Student: The target is acyl carrier protein from Aquibium sp. ELW1220: MGIPADQARAIVVAAIHDVTGLPPLRIAPDRKLVEDLGLDPLDFLRVVQLVEEHADIRLDDTTVAGVVTVDDLARLLLSP

The starting antibody Fv is: VH: EVQLQQSGPELVKPGASVKISCKTSGYTSKDYILYWVKQSLGKSLEWIGGNFNGKGRTTYKQFFKGKATLTVDKSSSTAYMELRSLTSEDSAVYYCARFVKSRKKSTIFWGQGTSVTVSS VL: DIVMTQSQKFMSTSVGDRVSVTCKSSQNVIGFVAWYQQKPGQSPKALIYSINNRASGVPDHFTGSGSGTDFTLTISNVQSADLAEYFCQQVYILTFTFGGGTKLEIK

The predicted pose of the binder on its target:
């Protein structure tokens, strides 16, 4: 099954912080990964890798391709 | 400097398969995307698919699902693309390319291309 | 998939001119837009990534701009060595699409 919503968000924020160096306060749920947070394709794939490692899951390629915001990515951990 | 060396030209029959290699040398970055591009004579570039870090994600453009299979042998720093059920529409030059990032600057290295000719 | 359209297949210019190669996406681009140069018989070379950032070693007479659906590669003070085909590319989460290309001819 998925993981709790607060844990899911924490995993995603930590992964984005690790990859970008952005302070967690800037990594709000409604921030867009590319437009607001400046992720390029490598950054994004690294974030996904870290999230999968921390949550011990594998995310589907088609659902990952639909991610736009921080919350979009966290939502994938609720229902992998 | 990073260099991508592709395998040589292929002349193949319709219905056959071909496997193209792309060997990376001179590289030290741990994160990359290796992707493949098709260019038919006189035409634009078509993205086929890409692989993150070898054992990470592999994603294909929908048209190429079932046509192309991308693999990586990390021990030899060699990526492979297999094209199956070849038709004359598959005749093209195929490039591998490596997207990397250094000091917040993205760089893309390209292989020299591999010509595939499908004829009866 | 996002379609990238380069409406001009050919452009003719002279050394010293300023030219603009345009690229239009079928919807707002939420990923990166890159530009490539391909000289006859050669592999593509990256010029611009992320709309307006020059790749390492690219001369400063190449400039990228644009937003939304409209993107432009500007070549100021065109050189004879700029004889090439130019492609735009949209990149988002391993979904890549190229424009049809614009061949720049030097008189």
């Amino acid at each position: 099954m998925g993981i709790p919503a607060d844990q899911a968000r924490a995993i995603v924020v930590a992964a984005i912080h690790d990859v970008t160096g952005l302070p967690p306060l800037r990594i709000a749920p409604d921030r867009k990964l590319v437009e607001d947070l400046g992720l390029d394709p490598l950054d994004f794939l690294r974030v996904v890798q870290l999230v999968e490692e921390h949550a011990d899951i594998r995310l589907d390629d088609t659902t990952v391709a639909g991610v736009v915001t921080v919350d979009d990515l966290a939502r994938l951990l609720l229902s992998p | 400097e990073v260099q991508l060396q592709q395998s040589g030209p292929e002349l193949v029959k319709p219905g056959a398969s071909v496997k193209i290699s792309c060997k990376t040398s001179g590289y030290t970055s741990k994160d990359y995307i290796l992707y493949w591009v098709k260019q038919s004579l006189g035409k634009s570039l078509e993205w086929i698919g890409g692989n993150f870090n070898g054992k990470g994600r592999t994603t294909y453009k929908q048209f190429f699902k079932g046509k192309a299979t991308l693999t990586v042998d990390k021990s030899s720093s060699t990526a492979y693309m297999e094209l199956r059920s070849l038709t004359s529409e598959d005749s093209a030059v195929y490039y591998c390319a490596r997207f990397v990032k250094s000091r917040k600057k993205s760089t893309i290295f390209w292989g020299q291309g591999t010509s595939v000719t499908v004829s009866s | 998939d996002i379609v990238m359209t380069q409406s001009q297949k050919f452009m003719s210019t002279s050394v010293g001119d300023r030219v603009s190669v345009t690229c239009k996406s079928s919807q707002n681009v939420i990923g990166f837009v890159a530009w490539y140069q391909q000289k006859p018989g050669q592999s593509p070379k990256a010029l611009i990534y992320s709309i307006n950032n020059r790749a390492s070693g690219v001369p400063d007479h190449f400039t990228g701009s644009g937003s939304g659906t409209d993107f432009t590669l500007t070549i100021s003070n065109v050189q004879s060595a700029d004889l090439a085909e130019y492609f735009c590319q949209q990149v988002y989460i391993l979904t890549f699409t190229f424009g049809g290309g614009t061949k720049l001819e030097i008189k």

Tutor: All structures and outcomes here come from computation, not from experimental measurement.

Student: With each chain numbered sequentially, the first step changes heavy Y to W at position 32 and heavy T to Q at position 59. The old residues graze target L42 and D61, respectively. What happens?

Tutor: Predicted affinity is about the same, so the starting design remains the parent sequence, the best so far. Heavy Q59 hydrogen-bonds to target D61, while heavy W32 makes no steady contact. Elsewhere, heavy D31 gains a salt bridge to target R46, perhaps offset by lost packing at heavy I33 and F52.

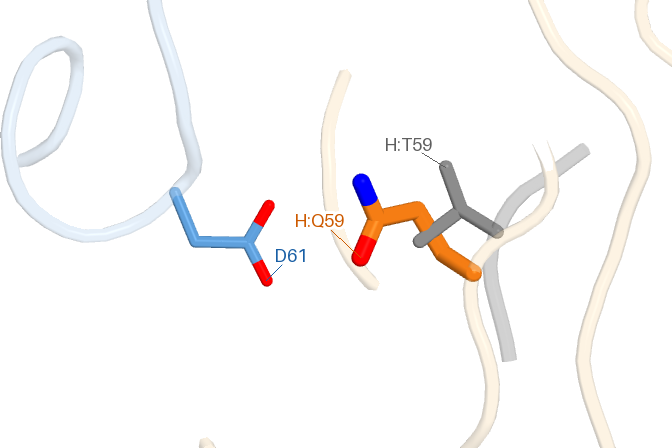
Heavy T to Q at position 59, with the old side chain gray, the new one orange and target D61 blue. Here and below, any dashes link polar atoms that lie close in one sampled model; the description keeps to bonds found in a majority of the models.

Student: What about heavy R to Y at position 57, light F to N at position 32 and light I to G at position 93?

Tutor: Heavy R57 forms salt bridges with target E52 and D61, light F32 rests on target D40 and P41, and light I93 meets target F44, V64 and A65. The variant is inferior by the score and is dropped. It has no reliable modelled placement, so contacts cannot apportion the blame.

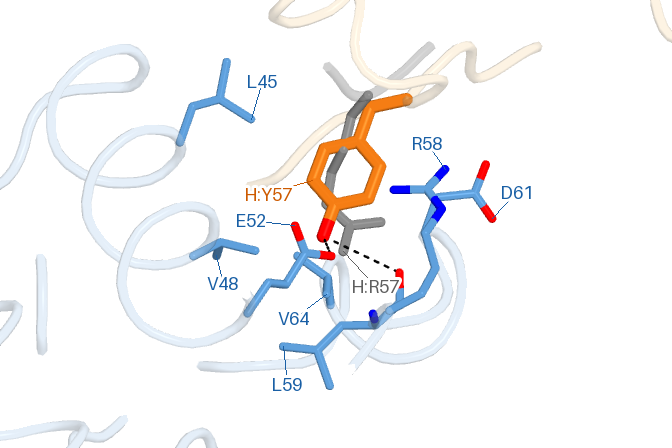
Heavy R to Y at position 57, near target E52, L59 and D61.

Student: Heavy F52 lies against target L42, L45 and R46. How does F to H at position 52 fare?

Tutor: Predicted affinity falls, and the parent sequence stays. The complex cannot be modelled with confidence, but a smaller, more polar ring plausibly suits those leucines less well.

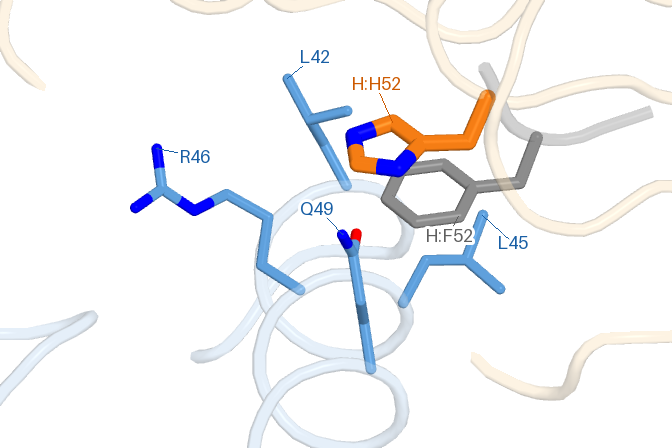
Heavy F to H at position 52, near target L42, L45 and R46.

Student: And light I to G at position 93 alone, where isoleucine meets target F44, V64 and A65?

Tutor: Predicted affinity hardly moves, and the substitution is not kept. Glycine only brushes the target, so the isoleucine seems dispensable. The earlier triple substitution probably suffers from its other changes, or from the combination.

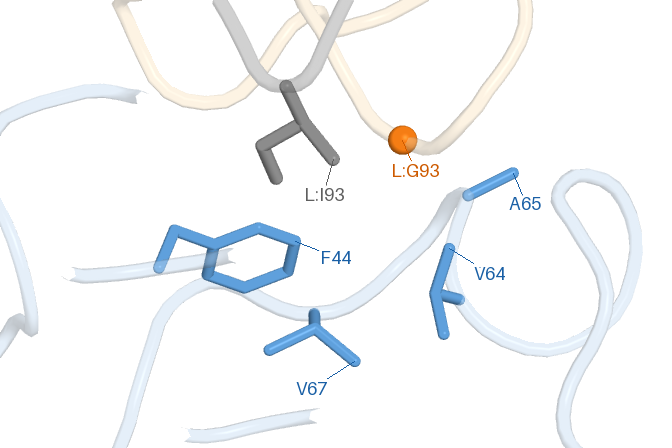
Light I to G at position 93, near target F44, V64 and A65.

Student: Next come heavy S to L at position 106 and light V to A at position 91. The serine hydrogen-bonds to target D40, and the valine touches target P41.

Tutor: The modelled interface improves, and both enter the parent sequence. Heavy L106 packs against target D40, light A91 only grazes target P41, and heavy D31 gains a salt bridge to target R46. Leucine's larger surface may help, but neither substitution is tested alone.

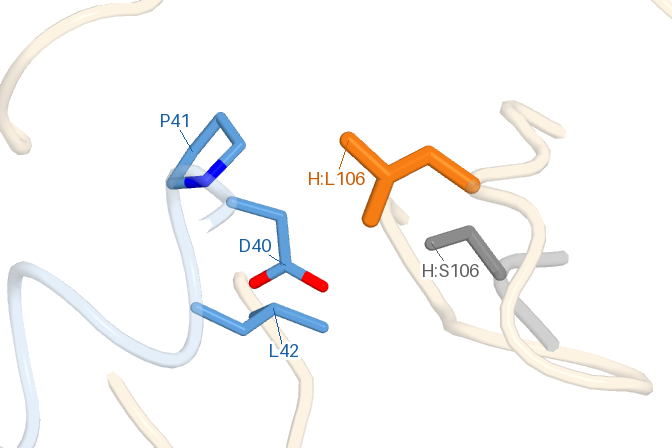
Heavy S to L at position 106, near target D40, P41 and L42.

Student: Light I30 now contacts target V34, V67 and V68. What does I to P at position 30 do?

Tutor: Predicted affinity rises, so proline is carried forward. It sits against target V34 and E35, while heavy T59 gains contact with target D61 and light I93 with target A65. Proline's constrained backbone may favor a loop shape that seats the binder better.

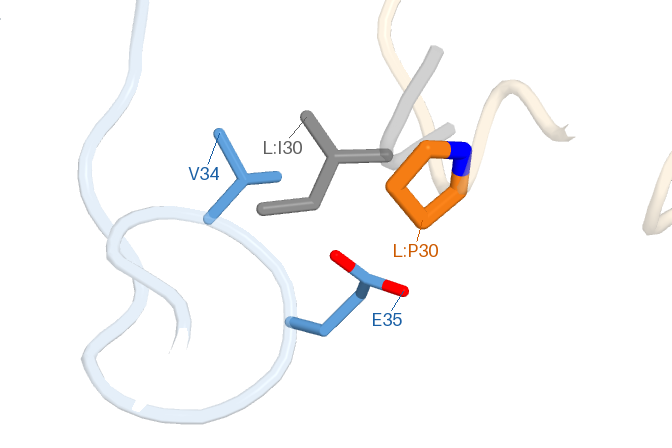
Light I to P at position 30, near target V34 and E35.

Student: Then light I to R at position 93, where isoleucine now rests on target A65?

Tutor: This is expected to enhance affinity and joins the parent sequence. Arginine packs against target F44 and A65 and hydrogen-bonds to the backbone of target V67. Its long stem probably supplies nonpolar contact while its tip donates a bond that isoleucine and glycine side chains cannot.

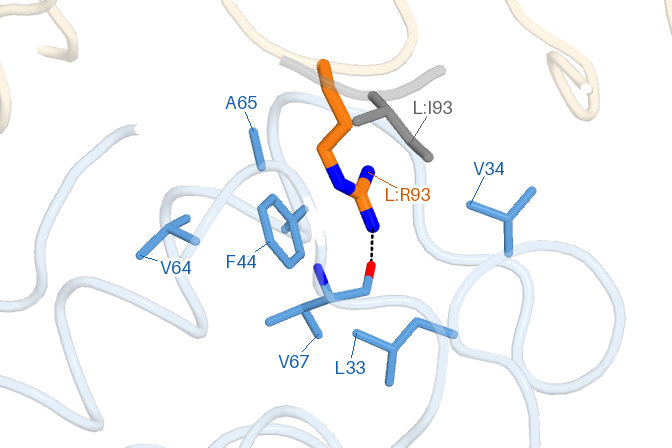
Light I to R at position 93, near target F44, A65 and V67.

Student: Light Y92 leans on target V34. What about Y to F at position 92?

Tutor: The two are comparable by the score, and tyrosine stays. Phenylalanine keeps the same contact, suggesting that the hydroxyl adds little.

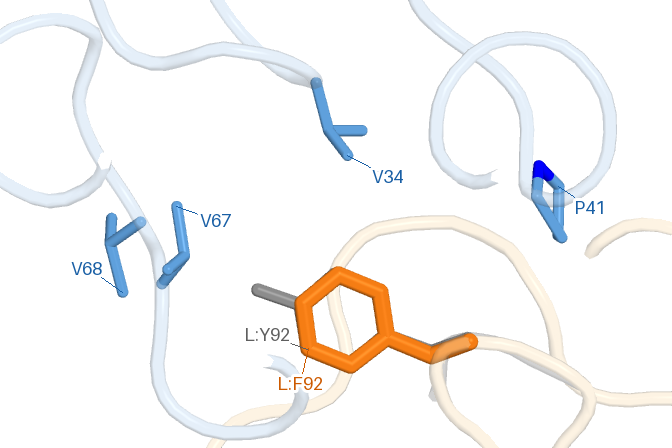
Light Y to F at position 92, near target V34, P41 and V67.

Student: The next step combines heavy R to G at position 103, heavy I to T at position 108 and light T to N at position 95. None of the old residues steadily touches the target.

Tutor: Predicted affinity is higher, and all three are kept. The new residues make no steady contact either, so contacts do not explain the gain, and no single substitution can be credited.

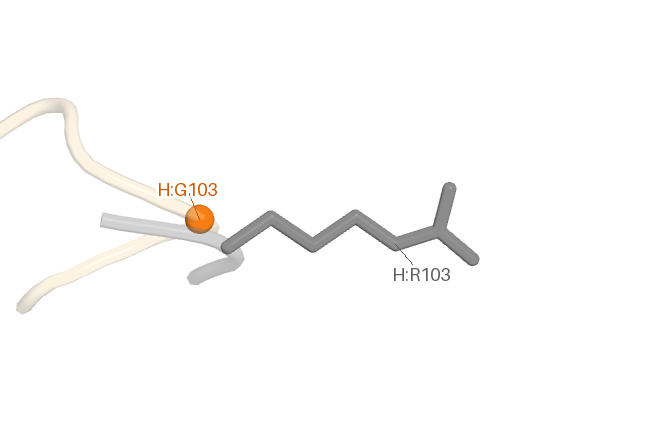
Heavy R to G at position 103, with no target residue close enough to draw.

Student: What about heavy R to I at position 57 with light R to V at position 93?

Tutor: Heavy R57 pairs with target E52 and D61 and bonds to the target L59 backbone, while light R93 engages target F44, A65 and V67. The modelled interface deteriorates sharply, and both arginines stay. Heavy I57 rests on target D61 and V64, and light V93 has no steady contact. Losing the salt bridges and backbone bonds is the likely cost.

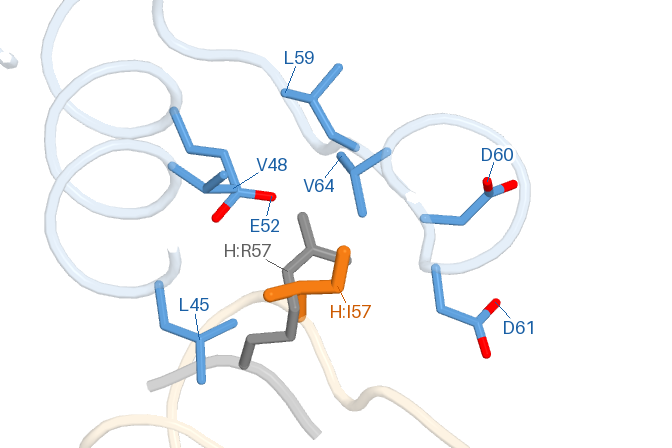
Heavy R to I at position 57, near target E52, D61 and V64.

Student: Next are heavy K to N at position 55 and light L to I at position 94. The lysine has no steady partner on the target, and the leucine meets target L45.

Tutor: Predicted affinity is essentially unchanged, and neither is kept. Heavy N55 also lacks steady contact, and light I94 just brushes target L45 and A65, so looser packing seems tolerated there.

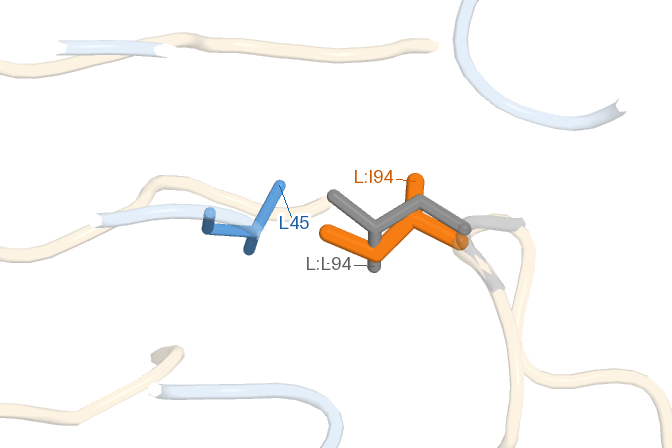
Light L to I at position 94, near target L45.

Student: Heavy F99 covers target P41 and L42. How does F to W at position 99 fare?

Tutor: It is expected to reduce affinity, so phenylalanine stays. Tryptophan touches the same residues, but heavy L106 loses its packing against target D40. The larger ring may disturb its neighbors.

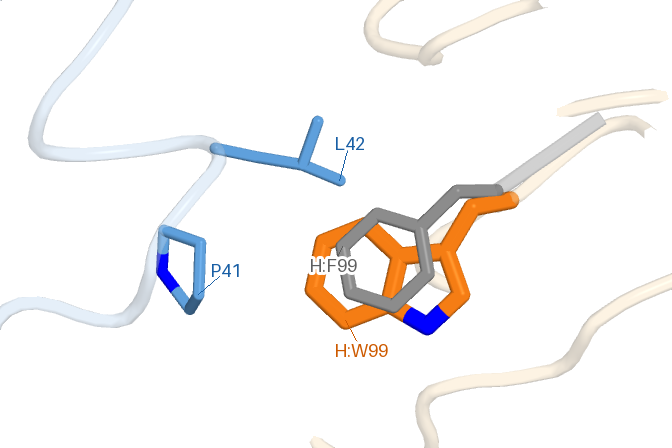
Heavy F to W at position 99, near target P41 and L42.

Student: And heavy F to L at position 52 with light V to L at position 33? The phenylalanine now lies on target L45 and R46, and the valine has no steady target contact.

Tutor: The pair is inferior by the score and is dropped. Heavy L52 keeps those partners, and light L33 gains none. Heavy R57 and Y60 add contacts, but light R93 loses target F44. This step alone cannot separate the substitutions.

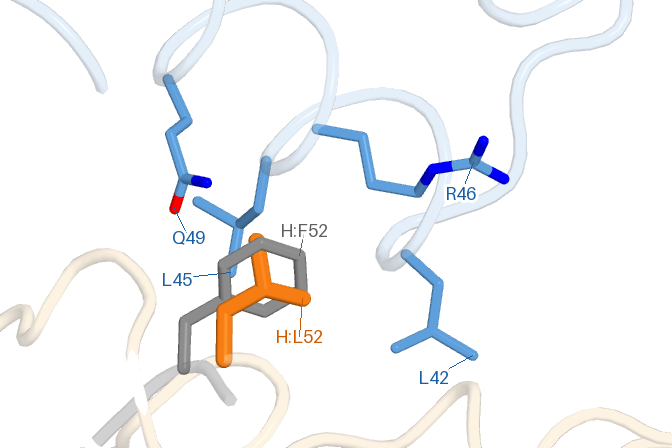
Heavy F to L at position 52, near target L42, L45 and R46.

Student: What does heavy F to L at position 52 do alone, at that same site on target L45 and R46?

Tutor: Predicted affinity is again lower, and the parent sequence stands. Leucine keeps those partners, and heavy R57 even gains contacts with target V48 and Q49, so contacts alone do not explain it. Given the histidine result, the site may prefer a broad, nonpolar ring.

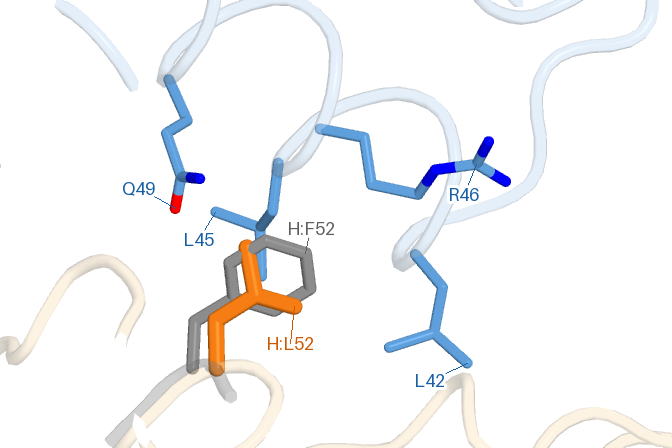
Heavy F to L at position 52, with target L45, R46 and Q49.

Student: Now three heavy substitutions: K to E at position 30, I to W at position 33 and G to H at position 56. The lysine grazes target R46, the isoleucine contacts target L42 and L45, and the glycine grazes target Q49.

Tutor: Predicted affinity falls steeply, and none is kept. The binder sits differently, with heavy W33 against target D40 and P41 and bonded to the target L39 backbone. Heavy E30 and H56 make no steady contact. Tryptophan may be too bulky for the original fit, though its effect is not isolated.

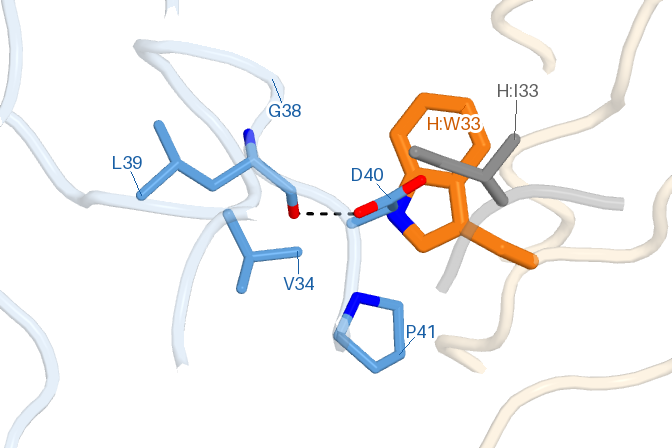
Heavy I to W at position 33, near target L39, D40 and P41.

Student: Light N52 has no steady target contact. What about N to S at position 52?

Tutor: The modelled interface is about as good as before, and asparagine stays. Serine does not engage the target either, which probably explains it.

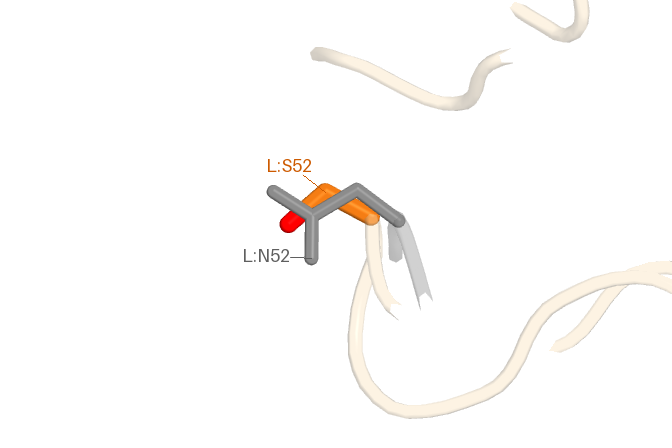
Light N to S at position 52, with no target residue close enough to draw.

Student: And heavy R to V at position 57, where arginine engages target E52, D61 and the L59 backbone?

Tutor: Predicted affinity is far lower, so arginine stays. Valine touches target L45 and D61 but loses the salt bridges and backbone bond, and light R93 loses target A65. This acidic patch seems to want a long, positive side chain, despite nearby target R58, which also fits the tyrosine and isoleucine variants.

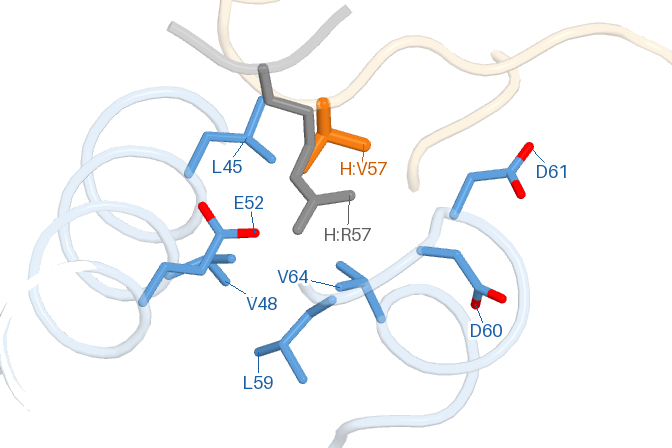
Heavy R to V at position 57, near target L45, E52 and D61.

Student: Which design is best overall?

Tutor: This one, far superior to the start by the score: VH: EVQLQQSGPELVKPGASVKISCKTSGYTSKDYILYWVKQSLGKSLEWIGGNFNGKGRTTYKQFFKGKATLTVDKSSSTAYMELRSLTSEDSAVYYCARFVKSGKKLTTFWGQGTSVTVSS VL: DIVMTQSQKFMSTSVGDRVSVTCKSSQNVPGFVAWYQQKPGQSPKALIYSINNRASGVPDHFTGSGSGTDFTLTISNVQSADLAEYFCQQAYRLNFTFGGGTKLEIK

It carries heavy G103, L106 and T108, and light P30, A91, R93 and N95, and its interface is confidently predicted.

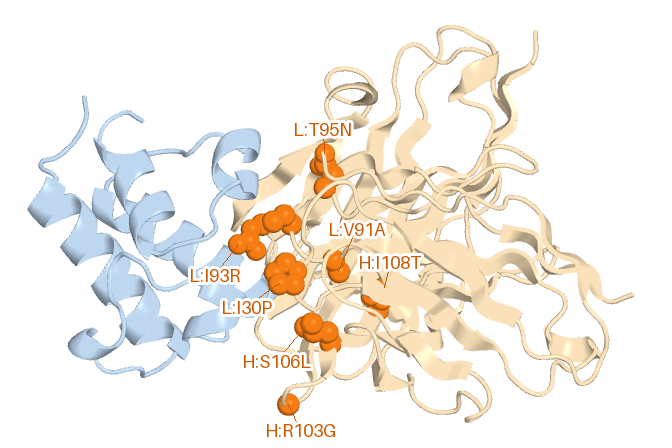
The final complex, with the target pale blue, the binder pale orange and side chains that differ from the start as orange spheres.

Student: So what does this target want from a binder?

Tutor: The predictions favor nonpolar packing on target P41, L42 and L45, supplied by heavy I33, F52 and F99 and light F32 and L94. Around that patch they favor complementary charges: heavy R57 with target E52 and D61, heavy K101 with target D40 and D43, and heavy D31 with target R46, though the last two pairings are not tested directly. They also favor proline at light position 30, and arginine at light position 93 to reach the target V67 backbone. They disfavor uncharged replacements for heavy R57, smaller or more polar side chains at heavy position 52, and extra bulk at heavy position 99 and possibly heavy position 33.